The target was chorismate mutase from an unclassified Streptomyces.

Target sequence: MARATDSLAESLHAHIAELDADIIELVRRRSELGAELVTCRRAAGRPAVELARENDVLQRYGAALGRPGTALAMILTELGRRRPPARGPEPAPARRPQTTAAATDADRPRTG

Starting minibinder sequence: SRLDLTPESRERIKANAEMLMRDYKRKRRSGTLSEKDMNTYEGFEDFLRDNGMFEEAEEMKRVLSQ

Folding the sequences together gives this model.
Amino acid sequence: MARATDSLAESLHAHIAELDADIIELVRRRSELGAELVTCRRAAGRPAVELARENDVLQRYGAALGRPGTALAMILTELGRRRPPARGPEPAPARRPQTTAAATDADRPRTG
Amino acid sequence: SRLDLTPESRERIKANAEMLMRDYKRKRRSGTLSEKDMNTYEGFEDFLRDNGMFEEAEEMKRVLSQ
């Protein structure tokens, strides 16, 4: 039988995997909003205001996550500046219920 | 690099670096520089270097050194 330590590690890996799926989805949504902001910025023409807002984001991440957090914020901001890939990656399912939901015709998993 | 920066992105990142360096100099002069501020500046420098903006990274390193 697996040792208790191995069972704990398996459980932690499963929890981390769920968090990663959530993080990926949030990053995708953030990138889409960032792309919309680029369009709004070009129309509005207020570069100094937008630069200050980007600086605020960097400071928020750096304060919360430290030095690597600032680099992460730059990566996230740049993802929003790029056009999303055509037909982008399919969105990760938001936490698949254990059931293998059959068709895409089903809306959300009912047992939310 | 993972991020293949467009010329437009490089120019905006460069402007961001200039704003951060001004912010740093102001806080250093007024004695209000914090550890959180240094996380921001040094993390930004790391990003510049990791993405091939070496001249900007070196300039920022110089400013942060004094």

All structures and binding outcomes described here were computed, and none was measured in an experiment.

The first step introduced L20H into helix 1 of the binder, where Leu20 rested against target Asn55. Predicted engagement was reduced relative to the starting design, which remained the template, the design on which each step was built. The variant could not be placed reliably on the target, so its contacts were unknown. A polar imidazole ring may have been a poor substitute for leucine's aliphatic surface.

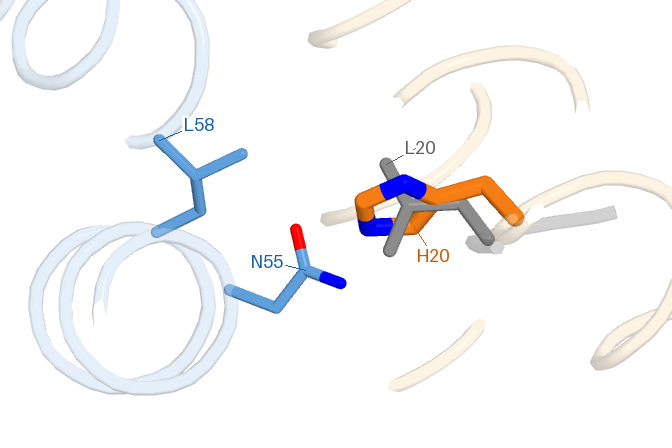
L20H near target Asn55 and Leu58, with the old side chain in gray, the new one in orange and target residues in blue. Here and below, any dashes link polar atoms that lie close in one sampled model; only those that persist from model to model count as bonds in the text.

The substitution R2E reversed a charge in the binder's N-terminal loop, where Arg2 had no persistent contact with the target. The predicted outcome for binding was essentially no change. Glu2 found no partner either, which suggested that this charge mattered little. Elsewhere, binder Asn16 lost its packing against target Leu51.

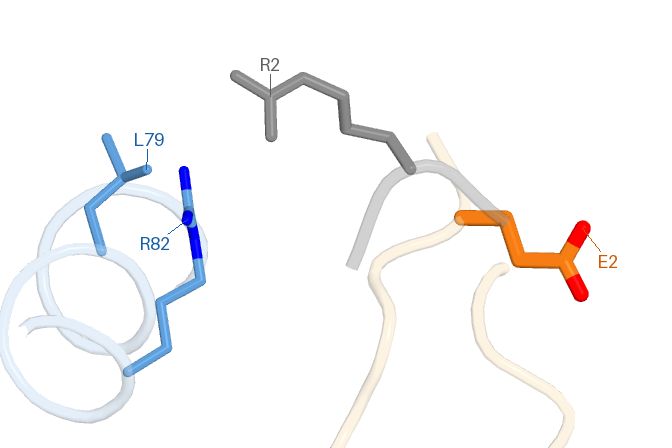
R2E, shown with target Leu79 and Arg82.

In the same loop, L5V shortened a leucine that lay against target Glu78. The variant showed no clear change in computed affinity. Val5 only grazed target Arg82, and binder Asn39 no longer leaned on target Arg67. The leucine's contact therefore appeared dispensable.

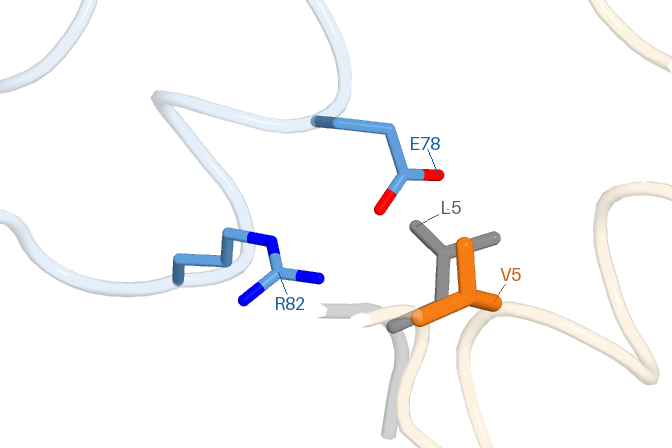
L5V, shown with target Glu78 and Arg82.

The next step, I13L, altered a helix 1 residue that packed against target Met74. Modelled engagement fell relative to the template, and no dependable bound structure emerged. Because leucine and isoleucine match in size and differ in branching, the site probably responded to shape as well as hydrophobicity.

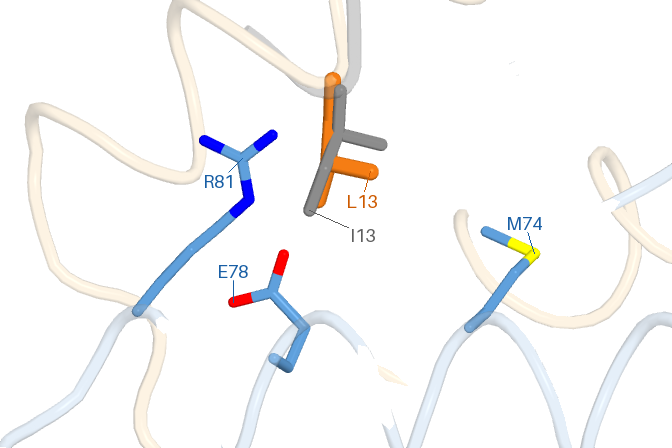
I13L beside target Met74, Glu78 and Arg81.

In helix 2, G43R replaced a glycine that lightly brushed target Arg67, Thr70 and Ala71. The outcome was a decline in predicted binding. The variant's position was uncertain, but crowding was a plausible cause. Glycine lets a helix approach its partner closely, whereas arginine would have added bulk, along with a positive charge near that of Arg67.

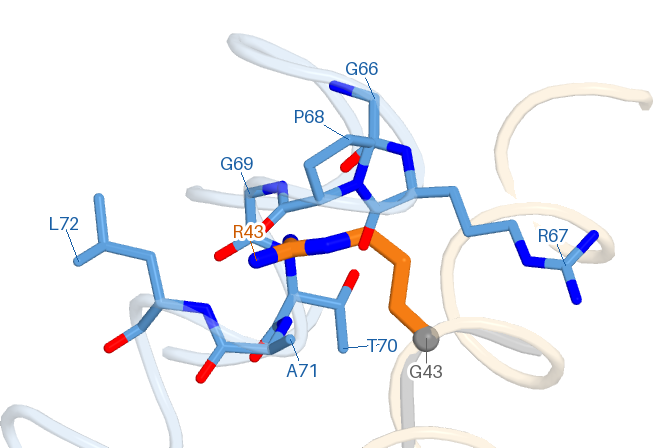
G43R laid onto the template's pose, with the target stretch from Gly66 to Leu72.

S9V, A15R and D46E were then made together. In the template, Ser9 hydrogen-bonded to target Glu78, Ala15 sat against target Leu51, and Asp46 formed a salt bridge with target Arg67. The variant registered a loss in computed affinity, and its contacts could not be assigned. Removing a hydroxyl, placing a large charged group beside a leucine or lengthening a salt-bridging side chain could each have contributed.

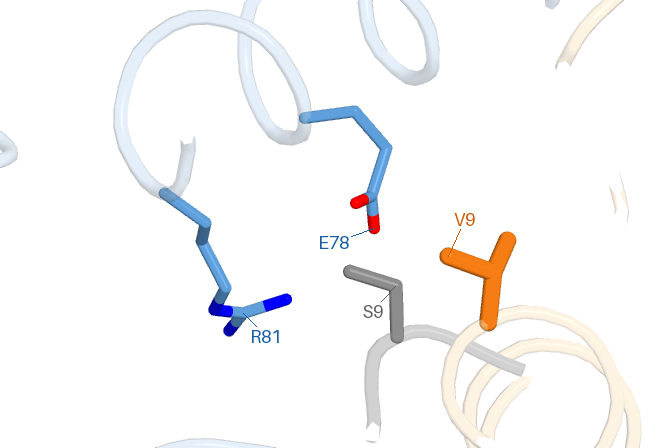
S9V, shown with target Glu78 and Arg81.

Another step combined L3A, R12Q and I13K. Binder Leu3 lay against target Ile75 and Glu78, and binder Ile13 against Met74. Binder Arg12 formed a salt bridge with target Glu54 while pressing against the like-charged Arg41 and Arg81. Predicted engagement was greatly reduced relative to the template, with no trustworthy arrangement of the complex. Lost nonpolar packing, a lost ion pair and a charge beside Met74 were all possible causes and could not be separated.

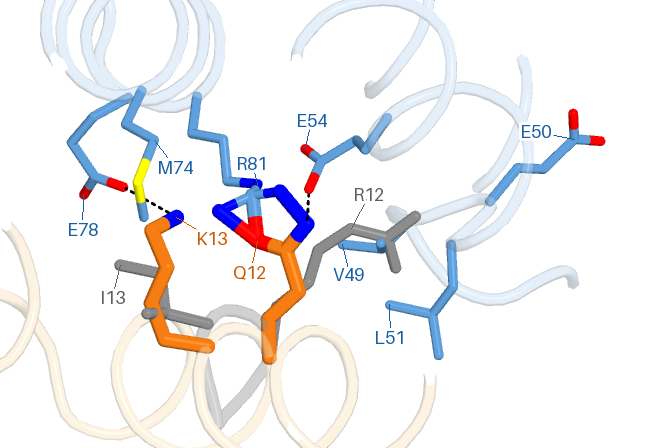
R12Q and I13K among target residues including Leu51, Glu54, Met74, Glu78 and Arg81.

L3I, R12T and F47M again altered binder Leu3 and Arg12, together with Phe47 of helix 2, whose ring covered target Met74 and Ile75. The result was a steep decline in predicted binding, and the binder could not be confidently positioned. Both variants lacking Arg12 had thus fared very poorly. This hinted that its salt bridge mattered, although the accompanying substitutions could also have been responsible.

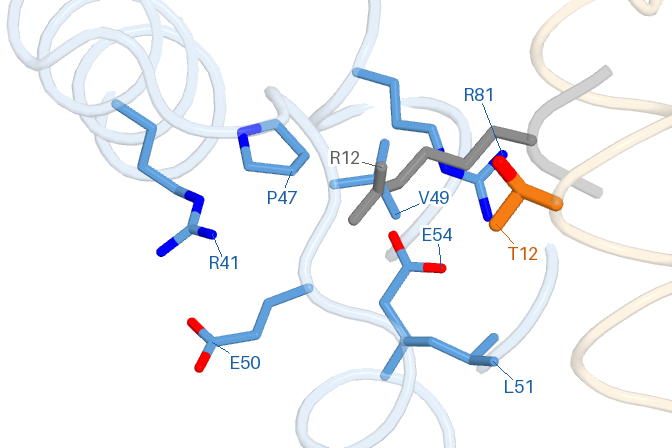
R12T among target residues including Arg41, Leu51, Glu54 and Arg81.

N39L changed a helix 2 asparagine that packed against target Gly62, Gly66 and Arg67 and made a backbone hydrogen bond with Thr70. Computed affinity stayed about the same, and the substitution was not retained. Leu39 kept the packing with Gly66 and Arg67 but lost the Gly62 contact and the hydrogen bond. Either these were minor, or the added nonpolar surface made up for them.

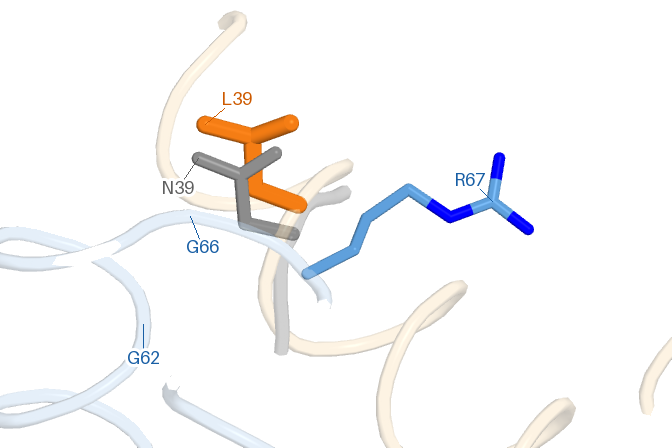
N39L beside target Gly62, Gly66 and Arg67.

N39Y replaced the same asparagine, set against that glycine-rich stretch of the target, with an aromatic residue. Predicted engagement improved, and the variant became the template. Tyr39 had the same partners as asparagine, including the backbone hydrogen bond with target Thr70, so the contacts alone did not explain the gain. A flat ring may have covered the backbone exposed at the glycines better than asparagine or leucine could.

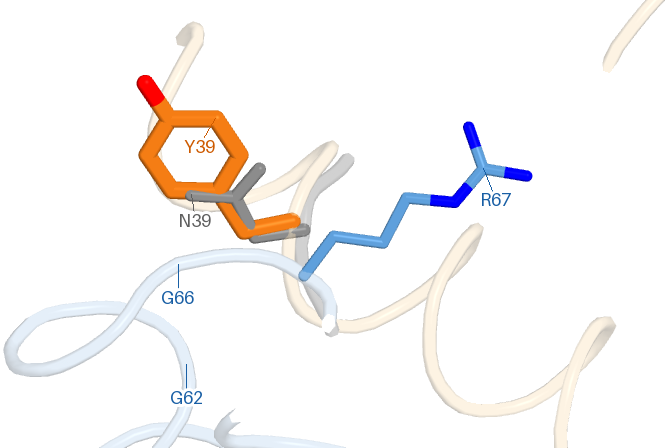
N39Y beside target Gly62, Gly66 and Arg67.

S9Y, D37N and F54V were applied to this template. Binder Ser9 hydrogen-bonded to target Glu78, whereas Asp37 in helix 2 and Phe54 in helix 3 had no lasting target contact. The outcome was an improvement in predicted binding, and all three were carried forward. Tyr9 packed against Glu78, Asn37 hydrogen-bonded to target Gln59, and Val54 remained without a partner. Binder Thr40 gained a hydrogen bond to Gln59 and a backbone hydrogen bond with target Thr70, which binder Phe44 now also touched. Meanwhile, binder Leu5 released Glu78, and Tyr39 lost its links to target Gly62 and Thr70. The interface appeared to have resettled, and no single substitution could be credited from this step.

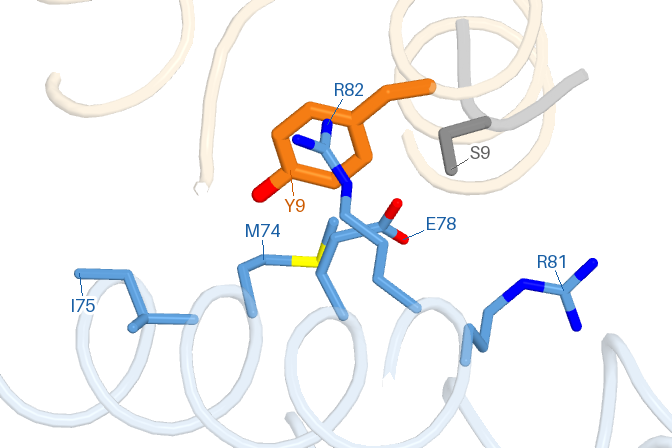
S9Y with target Met74, Ile75, Glu78, Arg81 and Arg82.

Y9N exchanged the ring lying on target Glu78 for a small amide. The variant showed a large loss in computed affinity. Asn9 hydrogen-bonded to Glu78, but the backbone hydrogen bonds from binder Asp4 to target Arg82 and from binder Thr40 to target Thr70 disappeared, as did the packing of binder Met19 against target Ala52. In this background, tyrosine may have helped seat the wider interface in a way that asparagine could not.

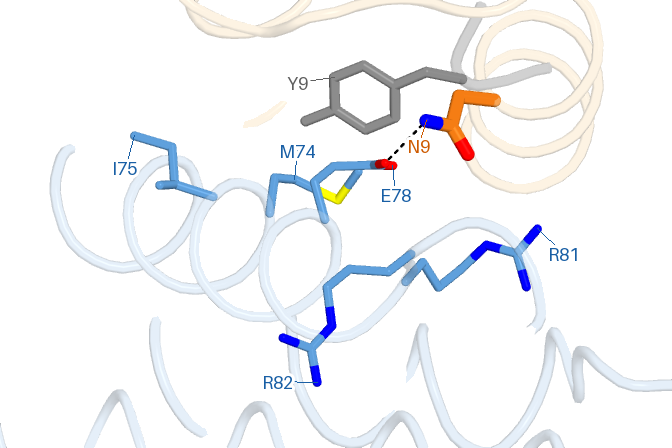
Y9N with target Met74, Ile75, Glu78, Arg81 and Arg82.

N37Y replaced the binder asparagine that hydrogen-bonded to target Gln59. Modelled engagement was comparable to that of the template, which was kept. Tyr37 made only glancing contact with Gln59, and binder Thr40 lost its backbone hydrogen bond with target Thr70. Neither bond therefore seemed essential.

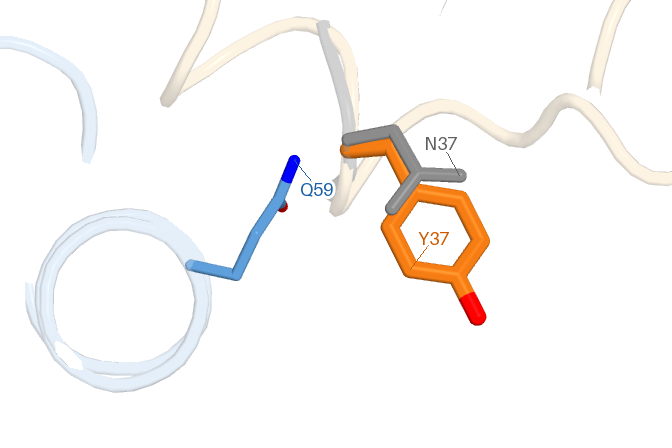
N37Y, shown with target Gln59.

Y9S, N16Q and V63I followed as one step. Binder Tyr9 lay on target Glu78, while binder Asn16 only skimmed target Leu51, Glu54, Asn55, Leu58 and Met74, and Val63 in helix 3 had no regular partner. Predicted binding was about unchanged, and the template stood. Ser9 hydrogen-bonded to Glu78, Gln16 packed against Leu51 and Met74 and hydrogen-bonded to Asn55, and Ile63 stayed out of contact. Binder Leu5 and Ile13 regained their packing, but Ala15, Met19 and Asn37 lost contacts, and Arg12 approached the like charge of target Arg41. Given the cost of Y9N, either the longer glutamine offset the missing ring or serine suited position 9 better than asparagine did.

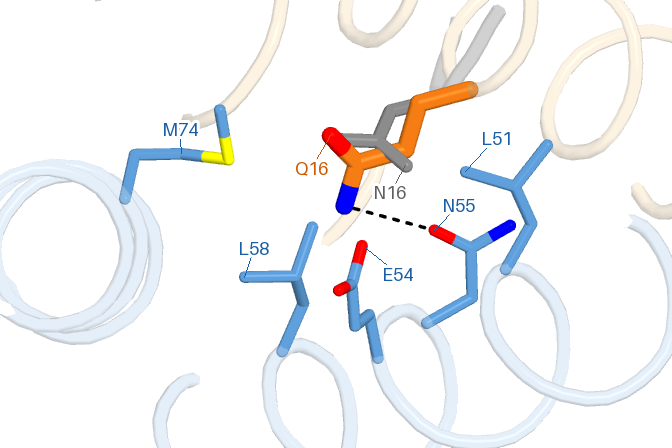
N16Q with target Leu51, Glu54, Asn55, Leu58 and Met74.

E42M altered a helix 2 glutamate that both packed against target Arg67 and formed a salt bridge with it. There was no appreciable change in computed affinity, and the substitution was set aside. Met42 preserved the packing without the charge. The ion pair may have added little, perhaps because binder Asp46 also paired with Arg67.

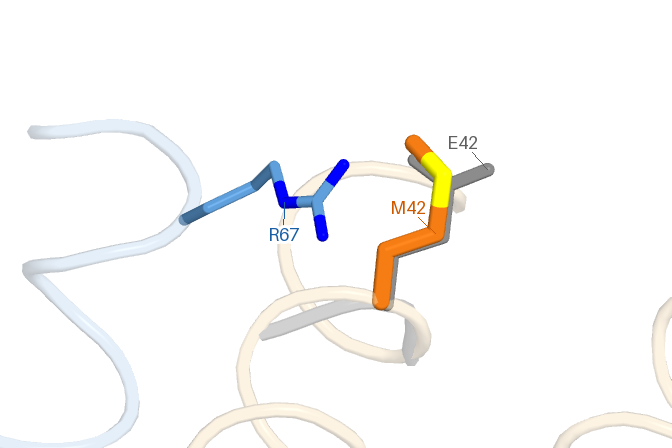
E42M, shown with target Arg67.

F44M replaced a helix 2 ring that contacted target Leu58, Thr70 and Met74. Predicted engagement improved relative to the template, and the substitution was adopted. Met44 kept Thr70 and Met74 but no longer reached Leu58. Binder Ile13 regained Met74, and binder Asn16 gained hydrogen bonding to target Asn55, including through the backbone, while Asn37 lost its bond to target Gln59. The slimmer, more flexible methionine may have allowed helix 1 to settle closer to the target.

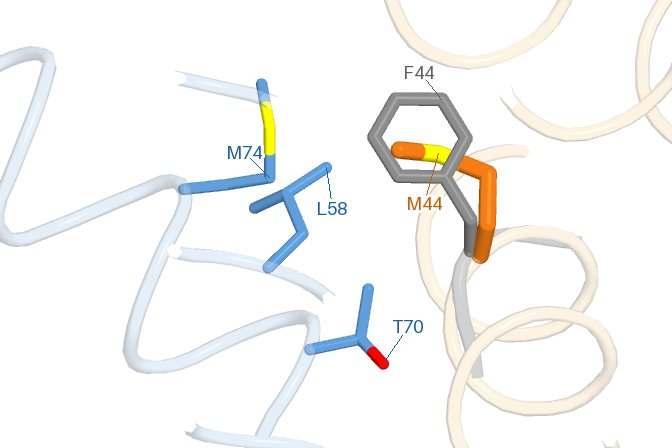
F44M beside target Leu58, Thr70 and Met74.

N16V, E55A and S65A were then introduced together. Binder Asn16 by now hydrogen-bonded to target Glu54 and Asn55 and packed against Leu58 and Met74, whereas binder Glu55 and Ser65 in helix 3 had no stable contacts. The predicted outcome for binding was no real change, and the substitutions were not kept. Val16 retained only Met74. Binder Arg12 reached target Thr77, binder Asp23 hydrogen-bonded to target Asn55, and binder Leu20 shifted from Asn55 to Leu58, while Ala15 and Met19 released target Leu51 and Ala52, respectively. The new contacts may have balanced those lost.

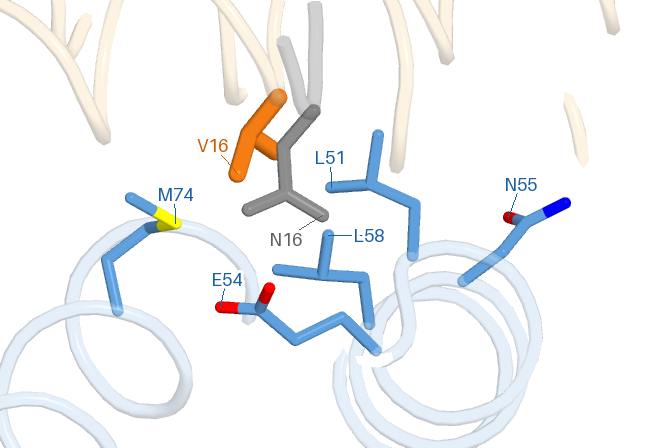
N16V with target Leu51, Glu54, Asn55, Leu58 and Met74.

The best design overall carried S9Y, D37N, N39Y, F44M and F54V. Its predicted binding was far better than that of the starting design, and its interface was modelled with confidence.

Final minibinder sequence: SRLDLTPEYRERIKANAEMLMRDYKRKRRSGTLSEKNMYTYEGMEDFLRDNGMVEEAEEMKRVLSQ

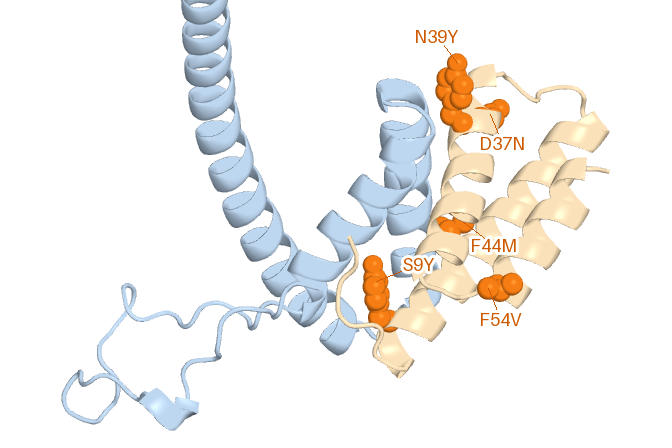
The final complex, with the target in pale blue, the binder in pale orange and side chains that differ from the start as orange spheres.

Taken together, the predictions favored a binder that presented two helices to the target and surrounded target Met74 with nonpolar side chains of suitable shape. Isoleucine was preferred to leucine at binder position 13 and methionine to phenylalanine at 44, with Phe47 completing the patch. Tyrosine was favored at position 39, over target Gly66, and at position 9, against target Glu78, although serine was tolerated there alongside other substitutions. Polar contacts framed this core: binder Arg12 paired with target Glu54, binder Asp46 paired with target Arg67, and binder Asp23 and Thr40 hydrogen-bonded to target Gln59. None of these four residues, nor Phe47, was varied alone, so their individual importance remained uncertain.

The predictions disfavored histidine in place of binder Leu20, arginine at the closely approaching Gly43, and asparagine at position 9, as well as the combinations that replaced Arg12 or Asp46. Binder positions 2, 5, 16, 37 and 42 accepted the alternatives tried with little predicted cost and appeared to offer the most freedom.